# Nanobody substitutions against a DUF5082 domain-containing protein

The target is a DUF5082 domain-containing protein from Bacillaceae.

Target sequence: MGLYSELNSIQSVIHSRSRDIQEKISRLREAKYAIMSEQSQLLNEIKQIQQPELHTNWVGPRSDDYDAERESALQAMREIGHENYDEYVSSIESKIHLLEAQQSAVSFYGTLANDAEYLLSKGEDFYEQVSDKISDLKGRLF

Starting nanobody, numbered sequentially along the chain: QVQLQESGGGLVQAGGSLRLSCAASGSTSGIDAMGWYRQAPGKQREFVAISPGGSTYYAGSVKGRFTISRDNAKNTVYLQMNSLEPEDTAVYYCNVEKRGLEYWGQGTQVTVSA

A model of the two together, with the target as the first chain:
């Protein structure tokens, strides 16, 4: 019957969309953790570079200038390590949050399709209700 | 609805090893990631390691010394900690991510003596 075919098509679209959203979330989650790992590595390297050699036999203006330039570079690197990486992570988390909201909507469409399938199995008395549910689902999906 | 049980913490001398375990129970279908964070006294909680599937990611301070692994059949994550240093002393927390929600364990104390 046409209702079975239409419902099967709708269920296929719902499953495909759900799978696509889950894959996007998974890739963004991997990117988030890769960025966090890079940030941690950078900050750890900065910490190790901050071990000063303040006791060199070198006493003169060049030694003072080197230390000042080194501290300025280290401060800039700390700002990049915190601010830029934190912004990237926050942007990814926002995109994941949006996709999770989309996933919730698609999951709800799945429950509506399951309801329609149940009613379809109960026989002809419910065919108009099934047709209405299919029309509603098409409006939400397309 | 996810319950986490941590074990394996304790006191160890510098250079030693410990293995932490965290078993997830309850509604465990759909776990996306399992991992570890730690918090030393007076410091903010910091990332240690996480496994979002087959991939693994580590903090720079533990890379090469710590190894995270998962047994998906048991919904259990492990942290093998080798070459421990006093700076590794902290409460270690298990973290589980499922469908955008995070679940945390109660923490297990790791103390590394000089």
């Amino acid at each position: 019957m046409g209702l079975y075919s239409e419902l099967n098509s709708i269920q296929s679209v719902i499953h495909s969309r759900s799978r696509d959203i889950q894959e996007k979330i998974s890739r963004l989650r991997e990117a988030k953790y890769a960025i966090m790992s890079e940030q941690s590595q950078l900050l750890n390297e900065i910490k190790q570079i901050q071990q000063p050699e303040l006791h060199t036999n070198w006493v003169g203006p060049r030694s003072d200038d080197y230390d000042a330039e080194r501290e300025s570079a280290l401060q800039a690197m700390r700002e990049i390590g915190h601010e830029n990486y934190d912004e990237y992570v926050s942007s990814i988390e926002s995109k994941i949050h949006l996709l999770e909201a989309q996933q919730s909507a698609v999951s709800f469409y799945g429950t509506l399709a399951n309801d329609a399938e149940y009613l379809l199995s109960k026989g002809e008395d419910f065919y108009e209700q099934v047709s209405d549910k299919i029309s509603d689902l098409k409006g939400r999906l397309f | 609805q996810v319950q986490l049980q941590e074990s394996g913490g304790g006191l160890v001398q510098a250079g030693g090893s410990l293995r932490l375990s965290c078993a997830a129970s309850g509604s465990t279908s759909g776990i996306d990631a399992m991992g570890w964070y730690r918090q030393a006294p007076g410091k903010q909680r910091e990332f240690v390691a996480i496994s979002p599937g087959g991939s693994t990611y580590y903090a720079g301070s533990v890379k090469g010394r710590f190894t995270i692994s998962r047994d998906n059949a048991k919904n259990t994550v492990y942290l093998q900690m080798n070459s421990l240093e006093p700076e590794d002393t902290a409460v270690y927390y298990c973290n589980v991510e499922k469908r955008g929600l995070e679940y945390w364990g109660q923490g297990t104390q790791v103390t590394v003596s000089a």

All structures and binding effects described here are computed, and none has been measured.

## Design 1: P to G at position 52 and Y to L at position 57

Changing P to G at position 52 and Y to L at position 57, both in CDR2, lowers predicted affinity. The starting nanobody remains the reference, the design that each new one is built on and compared with. Neither has a reliable placement on the target, so contacts cannot explain the difference.

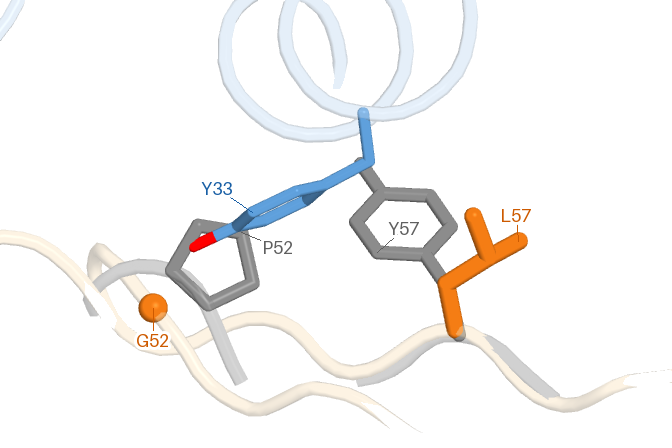
P to G at position 52 and Y to L at position 57 near target Y33, with the old binder laid onto the new pose; old side chains are gray, new ones orange and target residues blue. These views use one predicted model apiece and draw its polar contacts as dashes; the discussion ignores those that don't recur across predictions.

## Design 2: Y to I at positions 57 and 58

With Y to I at both positions 57 and 58, predicted affinity is lower, and the pair is dropped. CDR2 trades aromatic rings and hydroxyls for branched aliphatic side chains. The binding mode is still uncertain, and the two effects cannot be separated.

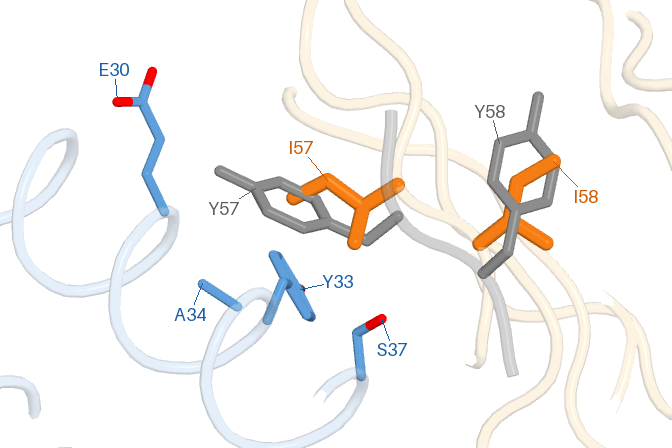
Y to I at positions 57 and 58, with target E30, Y33, A34 and S37.

## Design 3: S to I at position 55

S to I at position 55 in CDR2 gives lower predicted affinity, so the serine stays. Isoleucine is bulkier and lacks a hydroxyl for hydrogen bonding, but no dependable pose shows whether either difference matters.

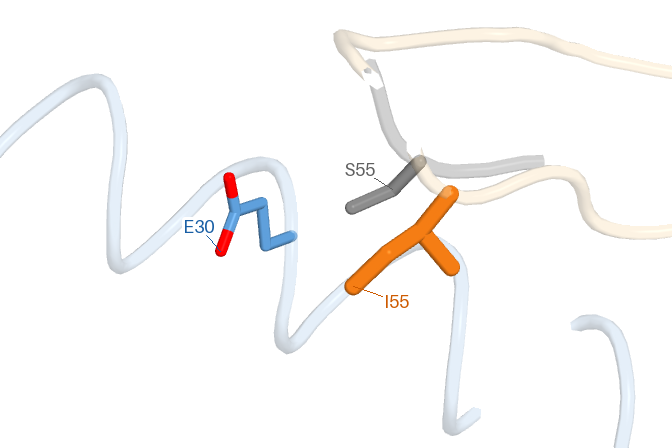
S to I at position 55, with target E30.

## Design 4: Y to W at position 57

Predicted affinity is lower with Y to W at position 57, and the reference is unchanged. The placement remains unresolved. Tryptophan is aromatic too, so a ring alone seems insufficient to replace this tyrosine.

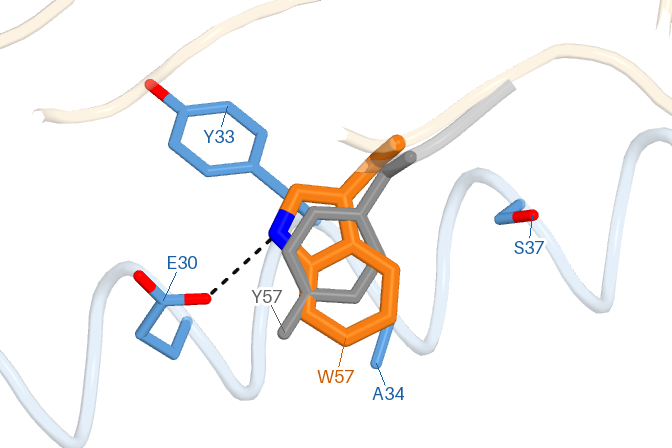
Y to W at position 57, with target E30, Y33, A34 and S37.

## Design 5: E to M at position 97

Substituting E to M at position 97 in CDR3 lowers predicted affinity, so the glutamate is kept. Methionine has a similar reach but no negative charge. Without a trustworthy pose, the loss cannot be tied to a particular contact.

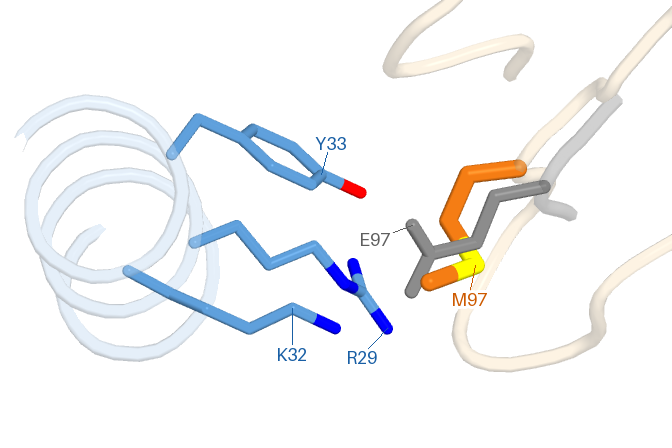
E to M at position 97, with target R29, K32 and Y33.

## Design 6: Y to L at position 57

On its own, Y to L at position 57 yields lower predicted affinity and is set aside. The model again fails to settle on a binding mode. The leucine could account for at least part of the decline in design 1, where the glycine's effect remains unknown.

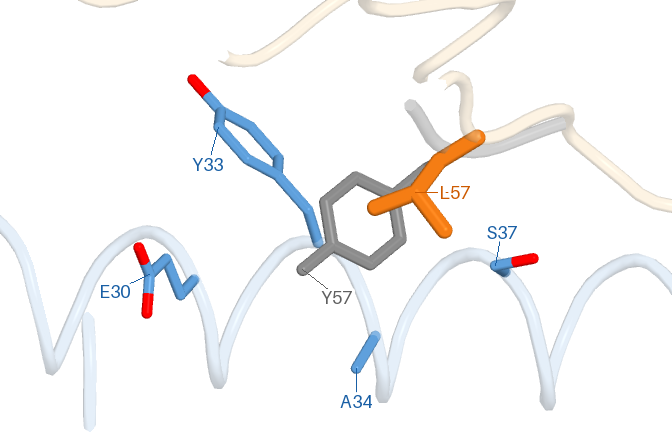
Y to L at position 57, with target E30, Y33, A34 and S37.

## Design 7: A to S at position 59

A to S at position 59, at the end of CDR2, leaves predicted affinity lower, and the starting nanobody is still the reference. The substitution adds only a hydroxyl, and the uncertain pose offers no explanation.

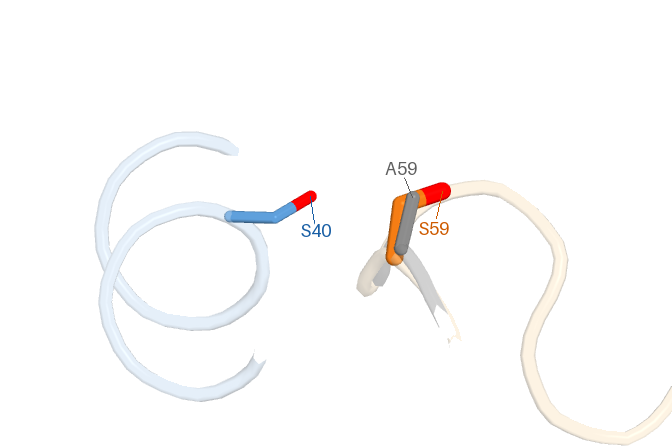
A to S at position 59, with target S40.

## Design 8: G to I at position 100 and L to A at position 101

Combining G to I at position 100 with L to A at position 101 raises predicted affinity, and this design becomes the reference. The nanobody now has a credible pose, in which its CDR3 residue I100 rests against target H97 and E100. Binder A101 makes no consistent contact.

Isoleucine offers a nonpolar surface that can cover a histidine ring and the carbon stem of a glutamate, and it restricts the backbone more than glycine does. Either property could help, but removing the leucine might also matter, so the gain belongs to the pair.

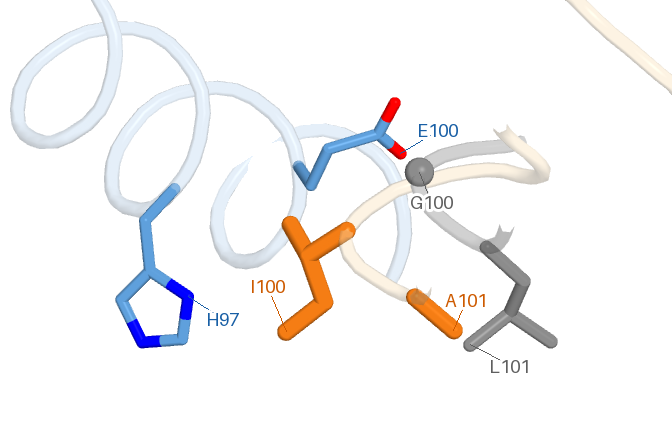
G to I at position 100 and L to A at position 101, with target H97 and E100.

## Design 9: G to T at position 54

Predicted affinity is essentially unchanged by G to T at position 54, which is not carried forward. Neither residue at this CDR2 position steadily touches the target. Elsewhere, binder A33 and E97 stop packing against target Y33, and binder R99 loses a hydrogen bond to the backbone of target E100. These contacts may be marginal, since their loss has no clear cost.

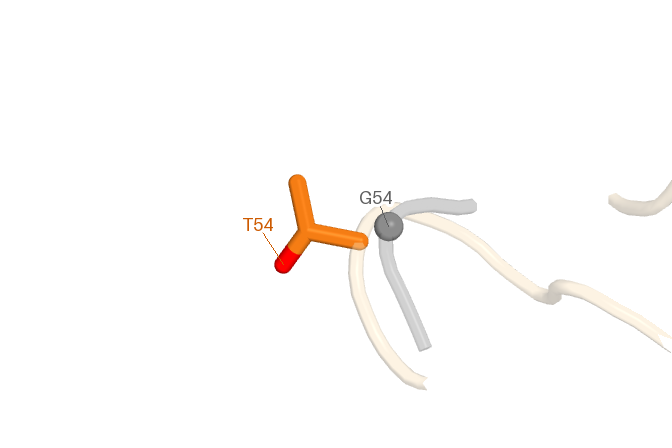
G to T at position 54, with no target residue near enough to draw.

## Design 10: K to I at position 98

K to I at position 98 gives higher predicted affinity and joins the reference. This CDR3 position has no lasting contact with the target before or after, so the effect is probably indirect.

Binder P52 gains packing against target R29, and binder K43 no longer sits close to the like-charged target K47. Meanwhile, binder A33 loses its contact with target Y33, and binder R99 its hydrogen bond to the backbone of target E100. Isoleucine may favor a slightly different loop shape, but these mixed changes do not establish a cause.

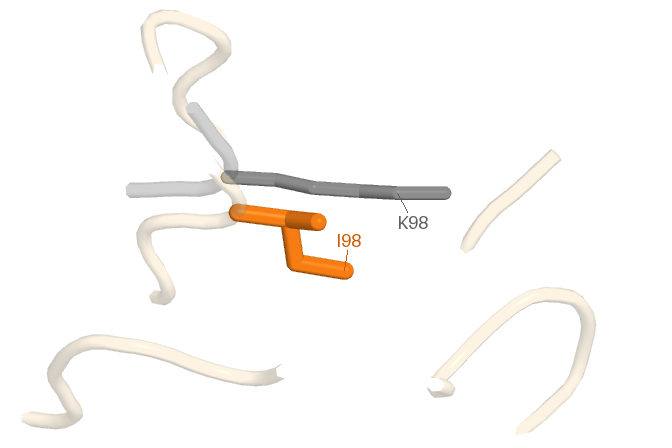
K to I at position 98, with no target residue near enough to draw.

## Design 11: I to G at position 50

With I to G at position 50 in CDR2, predicted affinity is higher, making this the new reference. The isoleucine lies against target Y33, whereas the glycine only grazes it. In exchange, binder A33 in CDR1 and F47 in the framework both come into contact with that tyrosine.

The likely reading is that removing the side chain lets the target's ring settle deeper into the nanobody surface. A residue that touches the target can still obstruct its neighbors.

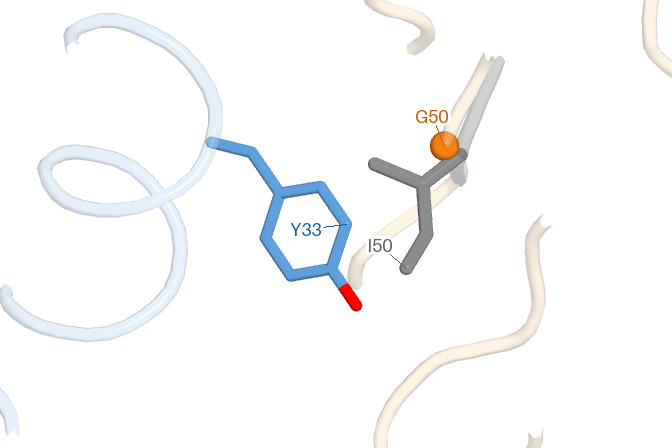
I to G at position 50, with target Y33.

## Design 12: S to L at position 55 and I to R at position 100

Together, S to L at position 55 and I to R at position 100 make predicted affinity much lower, and neither is kept. In the reference, binder S55 hydrogen-bonds to target E30, and binder I100 lies against target H97 and E100. The new design has no reliable pose.

Leucine cannot form the serine's side-chain hydrogen bond, and arginine puts a flexible, charged group in place of compact nonpolar packing. Either could be responsible, although the decline with isoleucine in design 3 also suggests that position 55 suits a small polar residue.

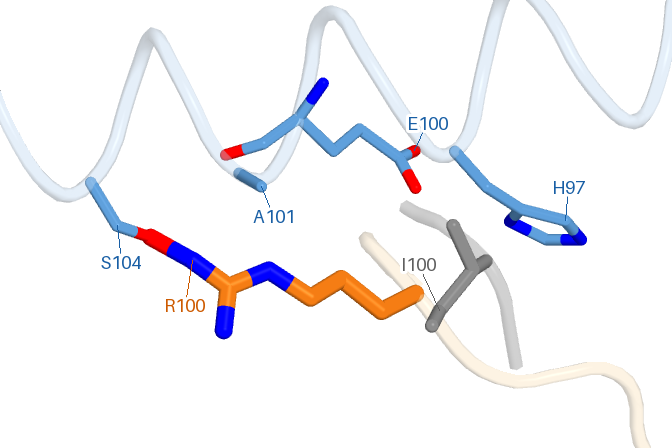
I to R at position 100, with target H97, E100, A101 and S104.

## Design 13: P to Y at position 52

Predicted affinity is far lower after P to Y at position 52, so the reference stands. The proline fits against target R29, E30 and Y33. Tyrosine keeps these contacts and reaches target S26 as well, but binder S55 and Y57 lose their hydrogen bonds to target E30, and Y57 leaves target S37.

The larger ring probably pushes the rest of CDR2 out of place, costing more than its extra contact provides.

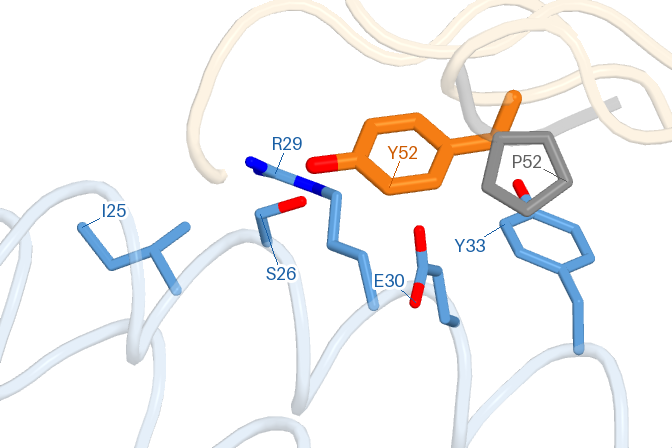
P to Y at position 52, with target I25, S26, R29, E30 and Y33.

## Design 14: P to K at position 52 and I to R at position 100

P to K at position 52, paired with I to R at position 100, results in much lower predicted affinity and is discarded. The nanobody adopts a different pose, giving up the proline's contacts with target R29, E30 and Y33 and the isoleucine's with target H97 and E100.

Binder K52 instead meets target N114 and Y118 and forms a salt bridge with D115, while binder R100 pairs with target E117. The added positive charges find acidic partners, but these apparently do not make up for the original site. Neither substitution can be singled out.

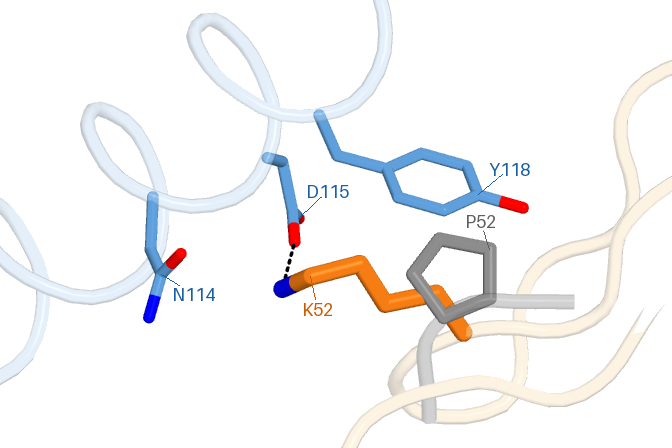
P to K at position 52, with target N114, D115 and Y118 and the old binder laid onto the new pose.

## Design 15: D to W at position 32 and R to H at position 99

Changing D to W at position 32 and R to H at position 99 sharply lowers predicted affinity, and the reference is retained. Binder D32 in CDR1 packs and forms a salt bridge with target R29, despite lying near the like-charged target E100. Binder R99 in CDR3 does the same with target E100, and its backbone hydrogen-bonds to target R29.

After the substitutions, the placement is uncertain. Tryptophan is neutral and histidine mostly so, making lost charge pairing a plausible cause, though each one's share is unknown.

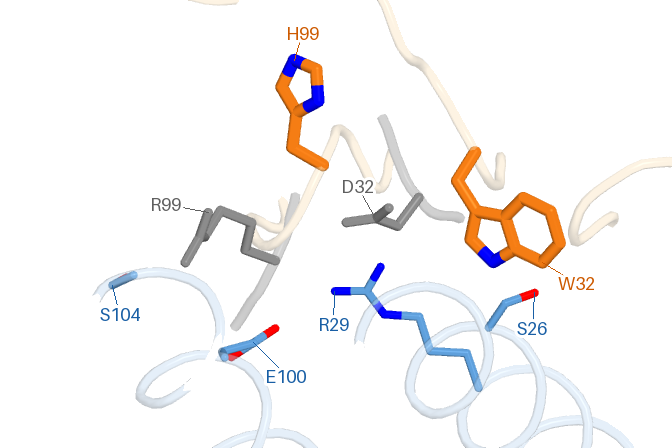
D to W at position 32 and R to H at position 99, with target S26, R29, E100 and S104.

## The final design and what the target favors

Design 11 is the best overall, with a confidently modelled interface and far higher predicted affinity than the start. It carries I to G at position 50, K to I at position 98, G to I at position 100 and L to A at position 101.

Final sequence: QVQLQESGGGLVQAGGSLRLSCAASGSTSGIDAMGWYRQAPGKQREFVAGSPGGSTYYAGSVKGRFTISRDNAKNTVYLQMNSLEPEDTAVYYCNVEIRIAEYWGQGTQVTVSA

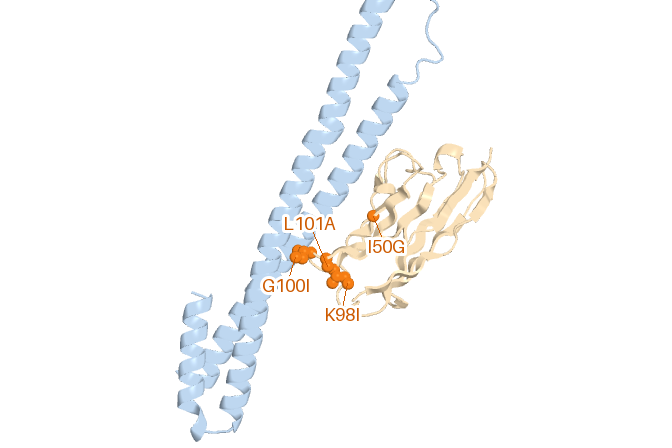
The final complex, with the target pale blue, the binder pale orange and the side chains that differ from the start as orange spheres.

The predictions favor a binder that makes room for Y33 on the target's helical surface. Glycine at binder position 50 appears to provide that room, while binder A33, F47, P52, Y57 and E97 pack around the ring.

Around this center, the models favor complementary polar groups. Binder D32 pairs with target R29, binder E97 with target R29 and K32, and binder R99 with target E100. Target E30 takes hydrogen bonds from binder S55 and Y57, and the backbones of binder Y58 and G60 bond to target S37 and S40, respectively. In CDR3, the favored combination is nonpolar I100 against target H97 and E100, flanked by I98 and A101, which make no steady contact.

The predictions argue against a bulky residue at binder position 52, aliphatic residues at 55, replacing Y57 and removing the charges at 32, 97 and 99. Both designs with arginine at binder position 100 also fare poorly. Some of this evidence comes from paired substitutions or from designs without a reliable pose, so it is firmest for keeping position 52 compact and leaving space at position 50.